# Fitting a helical minibinder to D-ribose pyranase

This site on D-ribose pyranase from Blautia poses a mixed chemical problem. Aromatic and aliphatic side chains, which favor burial, lie among acidic groups that need water or a polar partner. A binder has to cover the former without stranding the latter. Ours is an 88-residue minibinder that approaches with two helices.

Target sequence: MRKTGLLNTAIIKEISAIGHTQYLIIGDAGLPIPKDTLLIDLALKSGVPSFLETAEAVLDEMVVEHCYLADEIKEKNKKLNTEIGKLTENIACDYIMHEELKKMSEYARVIIRTGETSPFANIVLVAGVNF

Starting binder: GLSREERLEEEIEETHEEIQEAWEEQFAEMQELKEEYYERLEEEGLSGKDIERIKRETKRQKEKLRKENRKEMRKLHRRLKKLRRALQ

In silico complex, binder last:
């Protein structure tokens, strides 16, 4: 019996299957989705689900060794940058240009799209190891 | 020859290739470490102390590899930022 929290079976499947050093992306509603990348589209309507609630649910279930955020979030979305920083405070995190994050999306194991409408609300979660 | 802009664009593309190669290499290195770890645990005649030693050694190797990989990625991304600024 699973605890409360993440219920989405498609996401649970991908988290269970993702190999160490592979990564997934949780993105805002505007993130371009590459044609060959698996998409789990959670976007229901503007703002729903939020980036933060989605990230929290995934982080509760996934072993993450490293994360990436866009540099632009620091100036263009300061409030969200602060909040995601709290969720990832025990994970090594680096900031890269948003253009590089979009390039990484071409090689992501899966992209989880939220309804988040604030800018630069995207995070790369690099899978950790359990051995 | 290549113009200044063309040289910068070529370096950016080369750096993107290096980043992709680094991800592939990091994945392969960690896979090798995982395989070595389980092969060592399957050896005959291991004591509990031997198992504990193997776990400690593997943990140190994992930490070293992660640290080196993060350093390499940071260097490549800093280089990209520098190249893109020069192109502006």
């Amino acid at each position: 019996m699973r605890k409360t929290g993440l219920l989405n079976t498609a996401i649970i499947k991908e988290i269970s299957a993702i190999g160490h050093t592979q990564y997934l992306i949780i993105g805002d509603a505007g993130l371009p989705i590459p044609k060959d990348t698996l998409l789990i589209d959670l976007a229901l309507k503007s703002g729903v689900p939020s980036f933060l609630e989605t990230a929290e649910a995934v982080l509760d279930e996934m072993v993450v060794e490293h994360c990436y955020l866009a540099d632009e979030i620091k100036e263009k979305n300061k409030k969200l940058n602060t909040e995601i920083g709290k969720l990832t405070e025990n994970i090594a995190c680096d900031y890269i240009m948003h253009e590089e994050l979009k390039k990484m999306s071409e090689y992501a194991r899966v992209i989880i799209r939220t309804g988040e409408t604030s800018p630069f609300a995207n995070i790369v979660l690099v899978a950790g190891v359990n051995f | 020859g290549l113009s200044r802009e063309e040289r910068l664009e070529e370096e950016i593309e080369e750096t993107h290739e290096e980043i992709q190669e680094a991800w592939e290499e990091q994945f392969a290195e960690m896979q090798e470490l995982k395989e070595e770890y389980y092969e060592r645990l399957e050896e005959e005649g291991l004591s509990g102390k031997d198992i504990e030693r193997i776990k400690r050694e593997t943990k140190r190797q994992k930490e070293k590899l992660r640290k080196e990989n993060r350093k390499e990625m940071r260097k490549l991304h800093r280089r990209l930022k520098k190249l893109r600024r020069a192109l502006q």

Every structure and outcome here is computed, with effects judged by comparing predicted interfaces, and nothing is measured. Each round mutates the working design, the best binder so far, and is compared with it. Residues belong to the binder unless marked as the target's.

## The target's terminal loop and the site's far side

Problem 1. Y37 on the first helix rests against target F131, while H77 on the second lies on target I96 and E100. What does Y37->L/H77->S do?

Solution. Predicted affinity falls sharply, and the model cannot place the binder with confidence. Both mutations trade a ring for something smaller, which may leave gaps at separate parts of the interface. Their effects cannot be told apart, and the starting design stays.

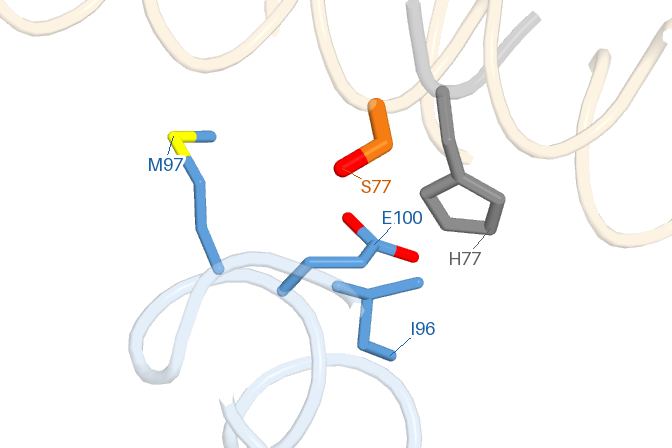
H77->S near target I96, M97 and E100, with the old side chain gray, the new one orange and target residues blue. Dashes in these pictures mark polar contacts in a single prediction; some don't hold up in repeat predictions, and the text doesn't count them.

Problem 2. L33 touches target F131, and R74 forms a salt bridge with target D94. How does L33->I/R74->Y fare?

Solution. The variant is far less likely to bind, by the model, and has no reliable pose. Tyrosine cannot replace arginine's charge, a plausible cost beside an aspartate, though isoleucine's different branching may also matter.

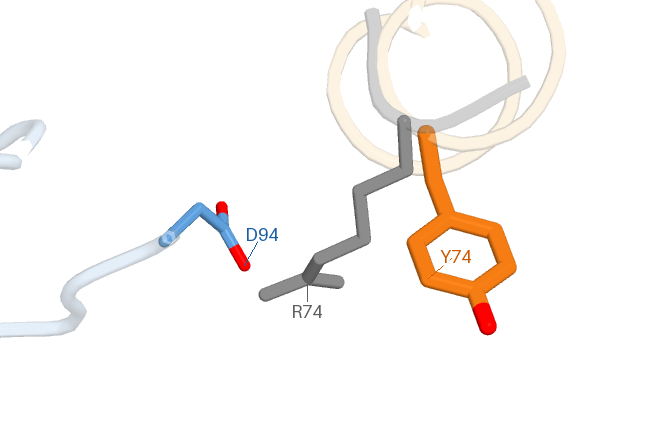
R74->Y beside target D94, with the variant laid onto the earlier pose.

Problem 3. Q31 hydrogen-bonds to target H20, and Y38 contacts target F131. What follows from Q31->L/Y38->F?

Solution. Predicted affinity decreases, and the binder's placement becomes uncertain. Each mutation removes a polar group. Leucine's side chain cannot bond to the histidine, but the missing tyrosine hydroxyl could contribute too.

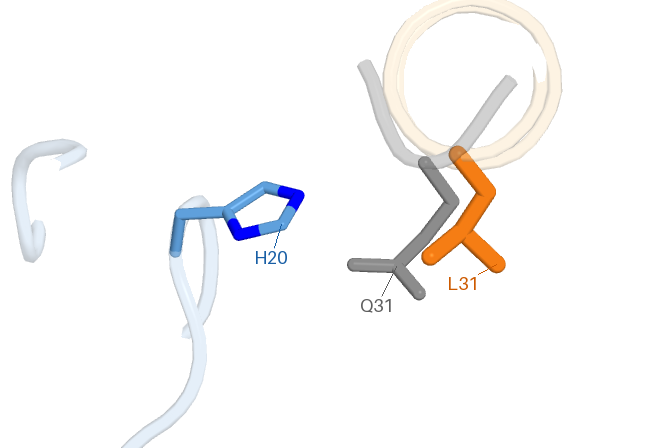
Q31->L beside target H20, with the variant laid onto the earlier pose.

Problem 4. K34 lies against target F131, and H77 against target I96 and E100. What is the effect of K34->S/H77->M?

Solution. Predicted affinity drops steeply, with no dependable structure. Serine lacks the carbon chain that lysine lays against the phenyl ring, and flexible methionine may be a poor substitute for a flat ring.

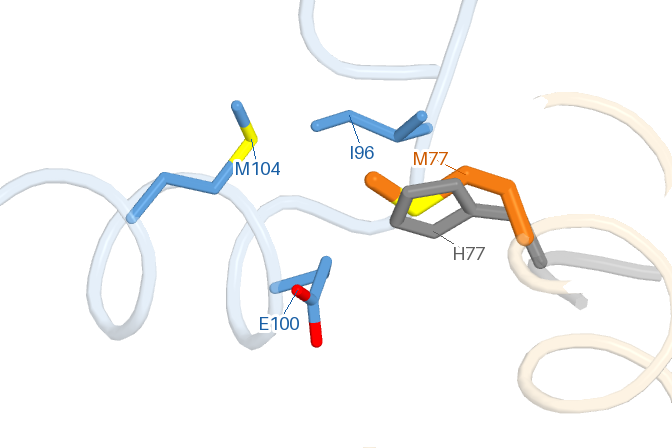
H77->M among target I96, E100 and M104.

Problem 5. H16 hydrogen-bonds to target E100 and leans on target K103, while Y37 meets target F131. What happens with H16->D/Y37->D?

Solution. By the model, binding becomes much less likely, and no clear pose emerges. One new carboxylate would face a glutamate and the other a nonpolar ring, so either could be responsible.

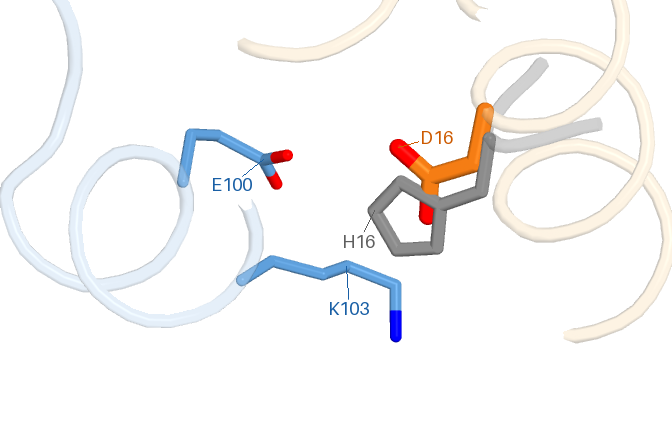
H16->D near target E100 and K103, with the variant laid onto the earlier pose.

Problem 6. K62 touches target V129 and F131 and hydrogen-bonds to the latter's backbone. K81 pairs with target D71 and contacts target M97. Where does K62->R/K81->F lead?

Solution. Predicted affinity falls a long way, and the complex is no longer confidently modelled. Phenylalanine gives up a salt bridge, while arginine keeps the charge at 62 but may fit the loop differently. The starting design still stands.

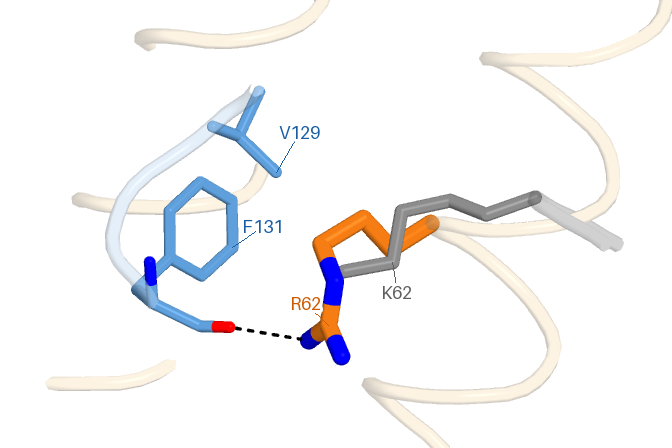
K62->R beside target V129 and F131.

Problem 7. E24 has no steady contact with the target, and Y37 rests on target F131. What comes of E24->Q/Y37->K?

Solution. Predicted affinity rises, and this becomes the working design. Q24 still has no steady partner, and K37 only grazes target F131. Elsewhere on the first helix, W23 meets target T21, Q26 bonds to target E65, and F27 settles on target H20. Meanwhile Q20 leaves target Y107, and W23 leaves target Y23 and M104.

The mutated residues' own contacts do not explain the gain. Together they make the binder more positive, which may suit this acidic site.

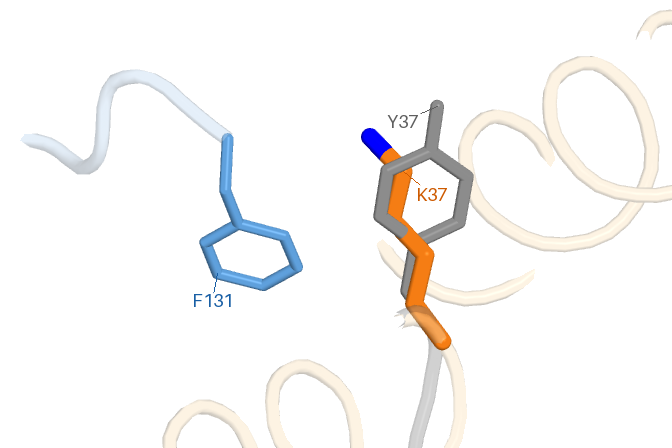
Y37->K beside target F131, with the old binder laid onto the new pose.

## Around the target's E65 and H20

Problem 8. Q26 now hydrogen-bonds to target E65, and R70 lies along target H66 and A92. How does the model respond to Q26->Y/R70->Y?

Solution. Predicted affinity decreases greatly, with no trustworthy pose. Rigid rings may be unable to follow this polar surface as the flexible side chains do, and a positive charge is lost as well.

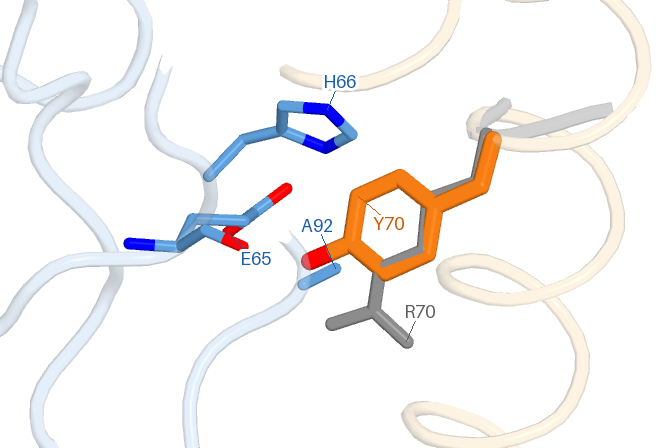
R70->Y near target E65, H66 and A92, with the variant laid onto the earlier pose.

Problem 9. R66 makes a salt bridge with target E65. K81 makes one with target D71 and also touches target M97. What does R66->A/K81->R do?

Solution. The variant is much less likely to bind, by the model, and its pose shifts. A66 only brushes target H20 and E65. R81 stays on target M97 but bonds to the backbone of target Y95 in place of pairing with target D71.

Q20 regains target Y107, but Q26, F27 and M30 lose their contacts with target E65, H20 and V129, respectively. The missing salt bridges are a likely cause: even a mutation that preserves charge can change partners.

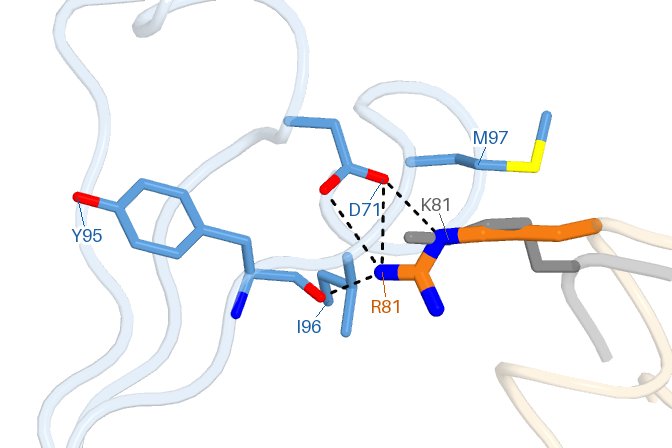
K81->R among target D71, Y95, I96 and M97.

Problem 10. K34 contacts target F131, and R66 pairs with target E65. What results from K34->R/R66->L?

Solution. A large fall in predicted affinity follows. R34 still lies on target F131, and L66 still touches target E65, though without a salt bridge. Q26 loses its bond to that glutamate, and R84 loses contact with target E99. Taken with the previous round, this suggests that position 66 needs charge as well as bulk, although neither round isolates it.

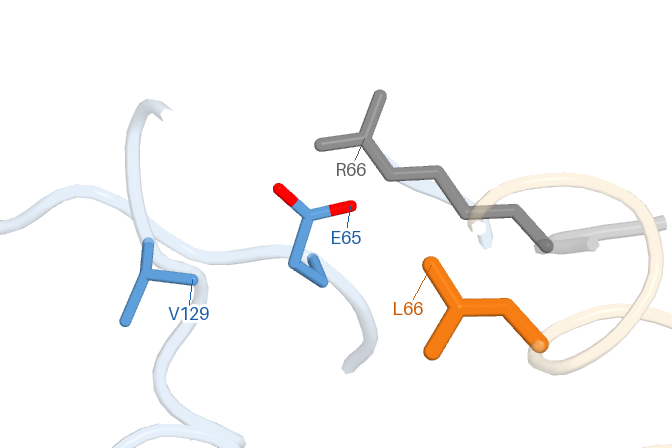
R66->L near target E65 and V129.

Problem 11. F27 rests on target H20, while K37 hardly reaches target F131. What is the outcome of F27->T/K37->Y?

Solution. Predicted affinity is about unchanged, so the working design keeps F27 and K37. T27 touches and hydrogen-bonds to target T21, and Y37 returns to target F131. Q20 and W23 recover target Y107 and Y23, respectively, while Q26 loses its bond to target E65. These exchanges may roughly cancel, and they suggest that lysine at 37 is not essential.

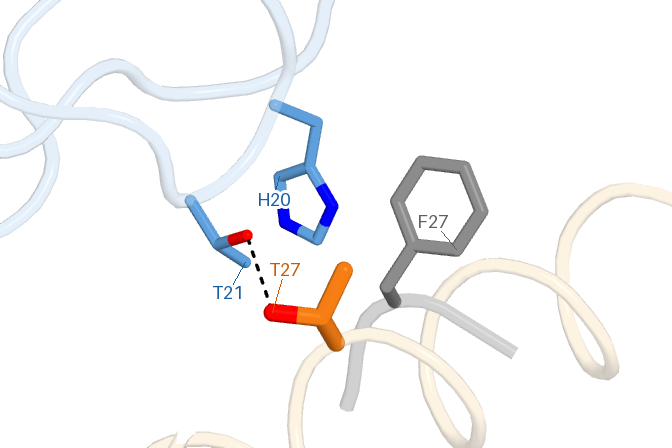
F27->T beside target H20 and T21.

## The target's nonpolar patch and its polar surroundings

Problem 12. On the second helix, M73 makes only glancing contact with target Y68, and H77 now lies against target Y68 and I96. How does M73->V/H77->F compare?

Solution. Predicted affinity increases greatly, and both mutations enter the working design. V73 remains marginal to target Y68, whereas F77 contacts target Y68, I96, E100 and M104. E13 gains a salt bridge with target K103, though it also nears the like charge of target E106, and H16 packs against target E100. M30 lets go of target V129, and R70 of target A92.

A phenyl ring plausibly fills this largely nonpolar patch better than the smaller, polar histidine. The contacts point to F77, but a contribution from V73 cannot be excluded.

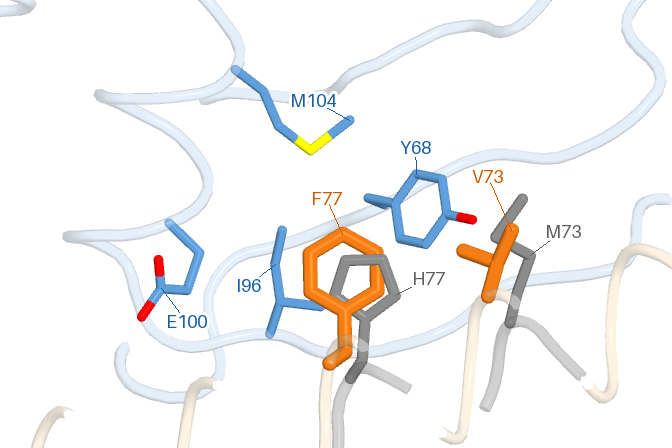
H77->F/M73->V with target Y68, I96, E100 and M104.

Problem 13. Q26 touches target H20 and bonds to target E65, while K81 pairs with target D71. What follows from Q26->H/K81->V?

Solution. Predicted affinity falls heavily, leaving the binder without a settled position. Valine cannot pair with aspartate, and histidine may not reproduce glutamine's hydrogen-bond geometry.

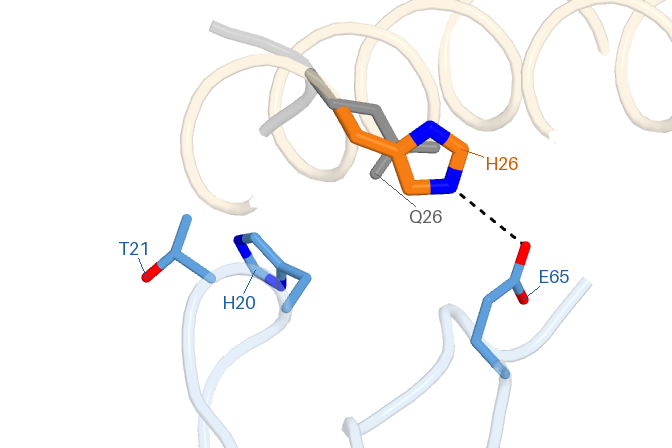
Q26->H near target H20, T21 and E65.

Problem 14. F27 lies on target H20, and K81 has its salt bridge to target D71. What happens with F27->Y/K81->V?

Solution. The model rates binding far less likely and again offers no firm pose. K81->V is common to this round and the previous one, making the lost salt bridge the leading suspect.

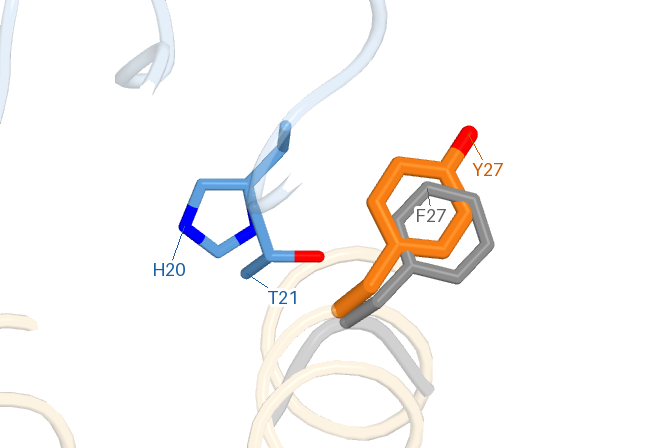
F27->Y near target H20 and T21, with the variant laid onto the earlier pose.

Problem 15. Q20 hydrogen-bonds to target Y23 and rests on target Y107, while F27 contacts target H20. How does Q20->L/F27->Y fare?

Solution. Predicted affinity decreases sharply. Y27 stays on target H20 and L20 on target Y107, but the bond to target Y23 is gone. So are the bonds from W23's backbone to target T21 and from R70 to the backbone of target E65. R70 regains target A92, and E13 moves away from target E106. Glutamine's amide may help hold the helix in register, which leucine's packing alone would not do.

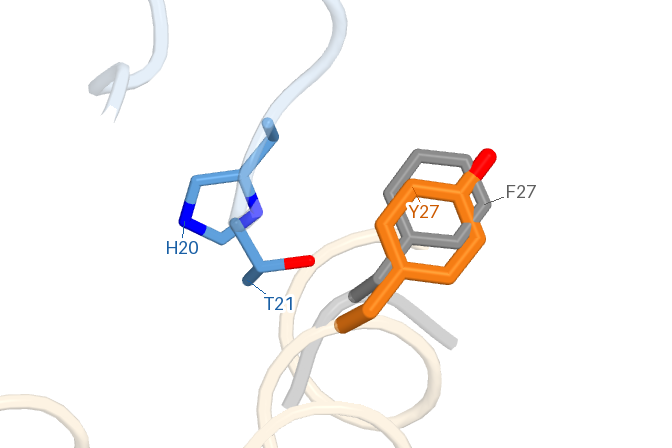
F27->Y beside target H20 and T21.

Problem 16. E17 scarcely touches target Y107, and F77 sits among target Y68, I96, E100 and M104. What does E17->K/F77->L do?

Solution. Predicted affinity drops by a wide margin, and the pose is unresolved. Leucine is nonpolar but lacks a broad, flat face, so shape may matter at 77, as the methionine variant also suggests. The charge reversal at 17 could share the blame.

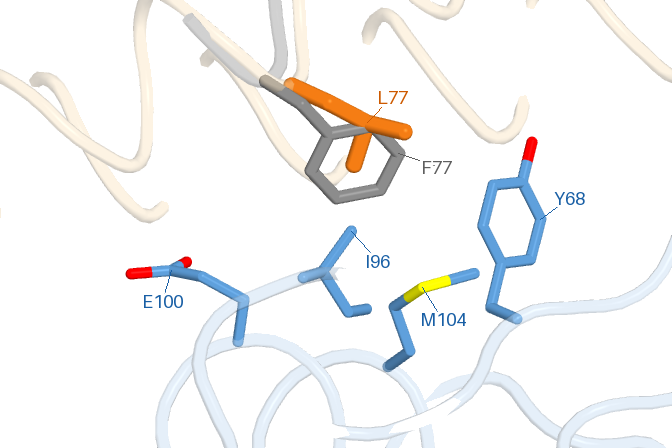
F77->L among target Y68, I96, E100 and M104.

Problem 17. F27 contacts target H20, and E42 has no steady target partner. What is the effect of F27->Y/E42->A?

Solution. Predicted affinity holds roughly level, and the working design stays. Y27 keeps the histidine contact and A42 remains uninvolved, while W23's backbone bond to target T21 disappears. Tyrosine therefore seems tolerated at 27, which points toward K81->V and Q20->L as the costly mutations in rounds 14 and 15.

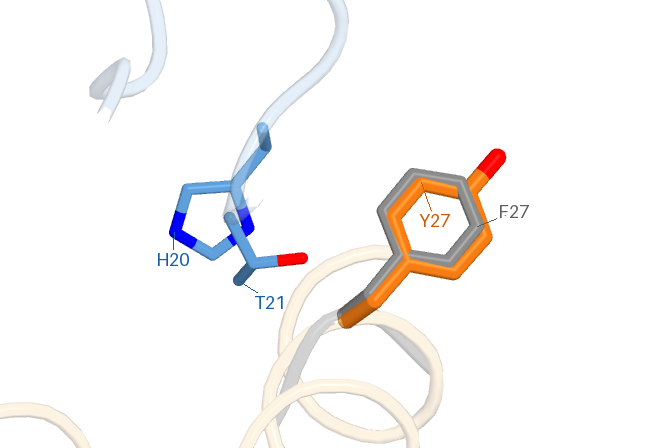
F27->Y next to target H20 and T21.

Problem 18. K34 lies along target F131, and R74 pairs with target D94. What comes of K34->E/R74->D?

Solution. This variant is far less likely to bind, by the model, and has no convincing pose. Aspartate at 74 would turn attraction to target D94 into repulsion, and the two mutations together make the binder much more negative against an acidic surface.

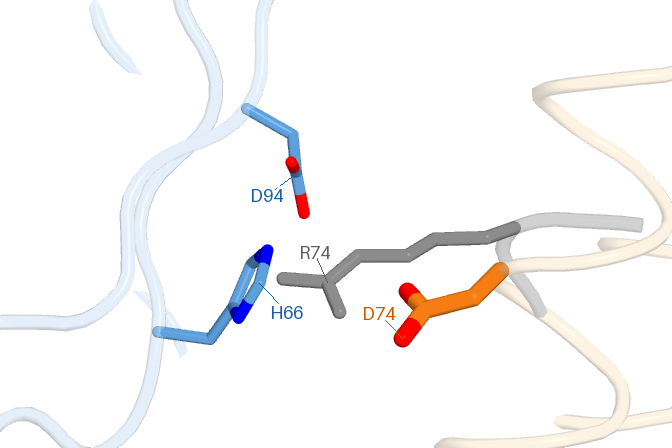
R74->D near target H66 and D94.

Problem 19. E13 pairs with target K103, bonds to target Y107 and sits near target E106. F77 covers target Y68, I96, E100 and M104. Where does E13->Y/F77->R lead?

Solution. Predicted affinity falls steeply, and the model finds no secure placement. Despite the acids nearby, arginine would bring a charge into a mostly nonpolar patch, while tyrosine at 13 forfeits a salt bridge. Either could account for the fall.

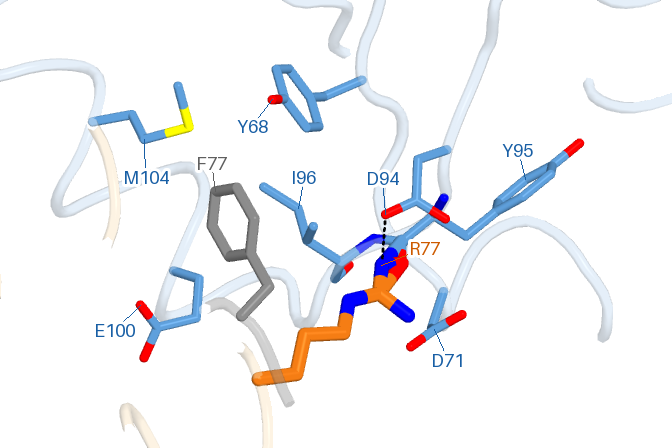
F77->R among target Y68, D71, D94, Y95, I96, E100 and M104.

## What this target wants

The best design comes from round 12 and carries E24->Q/Y37->K/M73->V/H77->F. Its predicted affinity is far above that of the start, and its interface is modelled with confidence.

Final binder: GLSREERLEEEIEETHEEIQEAWQEQFAEMQELKEEKYERLEEEGLSGKDIERIKRETKRQKEKLRKENRKEVRKLFRRLKKLRRALQ

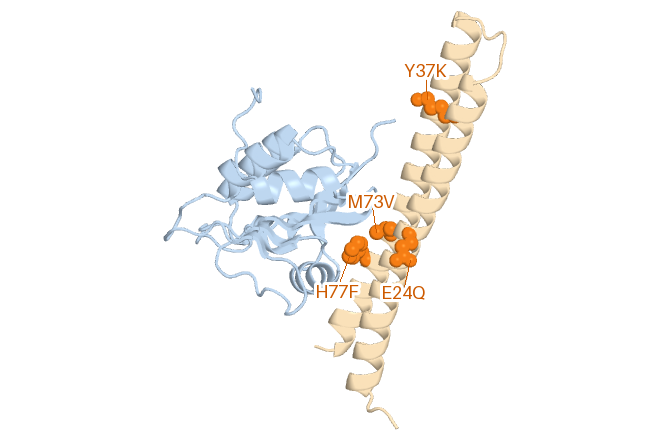
The whole final complex, with the target pale blue, the binder pale orange and side chains that differ from the start as orange spheres.

The predictions favor a nonpolar center with matched polar partners around it, though paired mutations make each assignment an inference. Phenylalanine is favored at 77, over target Y68, I96 and M104. W23 shares that patch, and M30, K34, T58 and K62 surround target F131. Of these neighbors, W23, M30 and T58 are never mutated, so only their contacts speak for them.

Around the center, the model favors R66, R74 and K81 opposite target E65, D94 and D71, with R84 also pairing with target E100 and E13 with target K103. Hydrogen-bonding side chains suit positions 16, 20, 26 and 70. Positions 27 and 37 appear more forgiving: 27 accepts phenylalanine, tyrosine or threonine, and 37 lysine or tyrosine, in the combinations tried.

The predictions argue against small, aliphatic or charged residues at 77, against placing acids opposite the target's acids, and against trading a salt bridge or the hydrogen bond of Q20 for nonpolar bulk.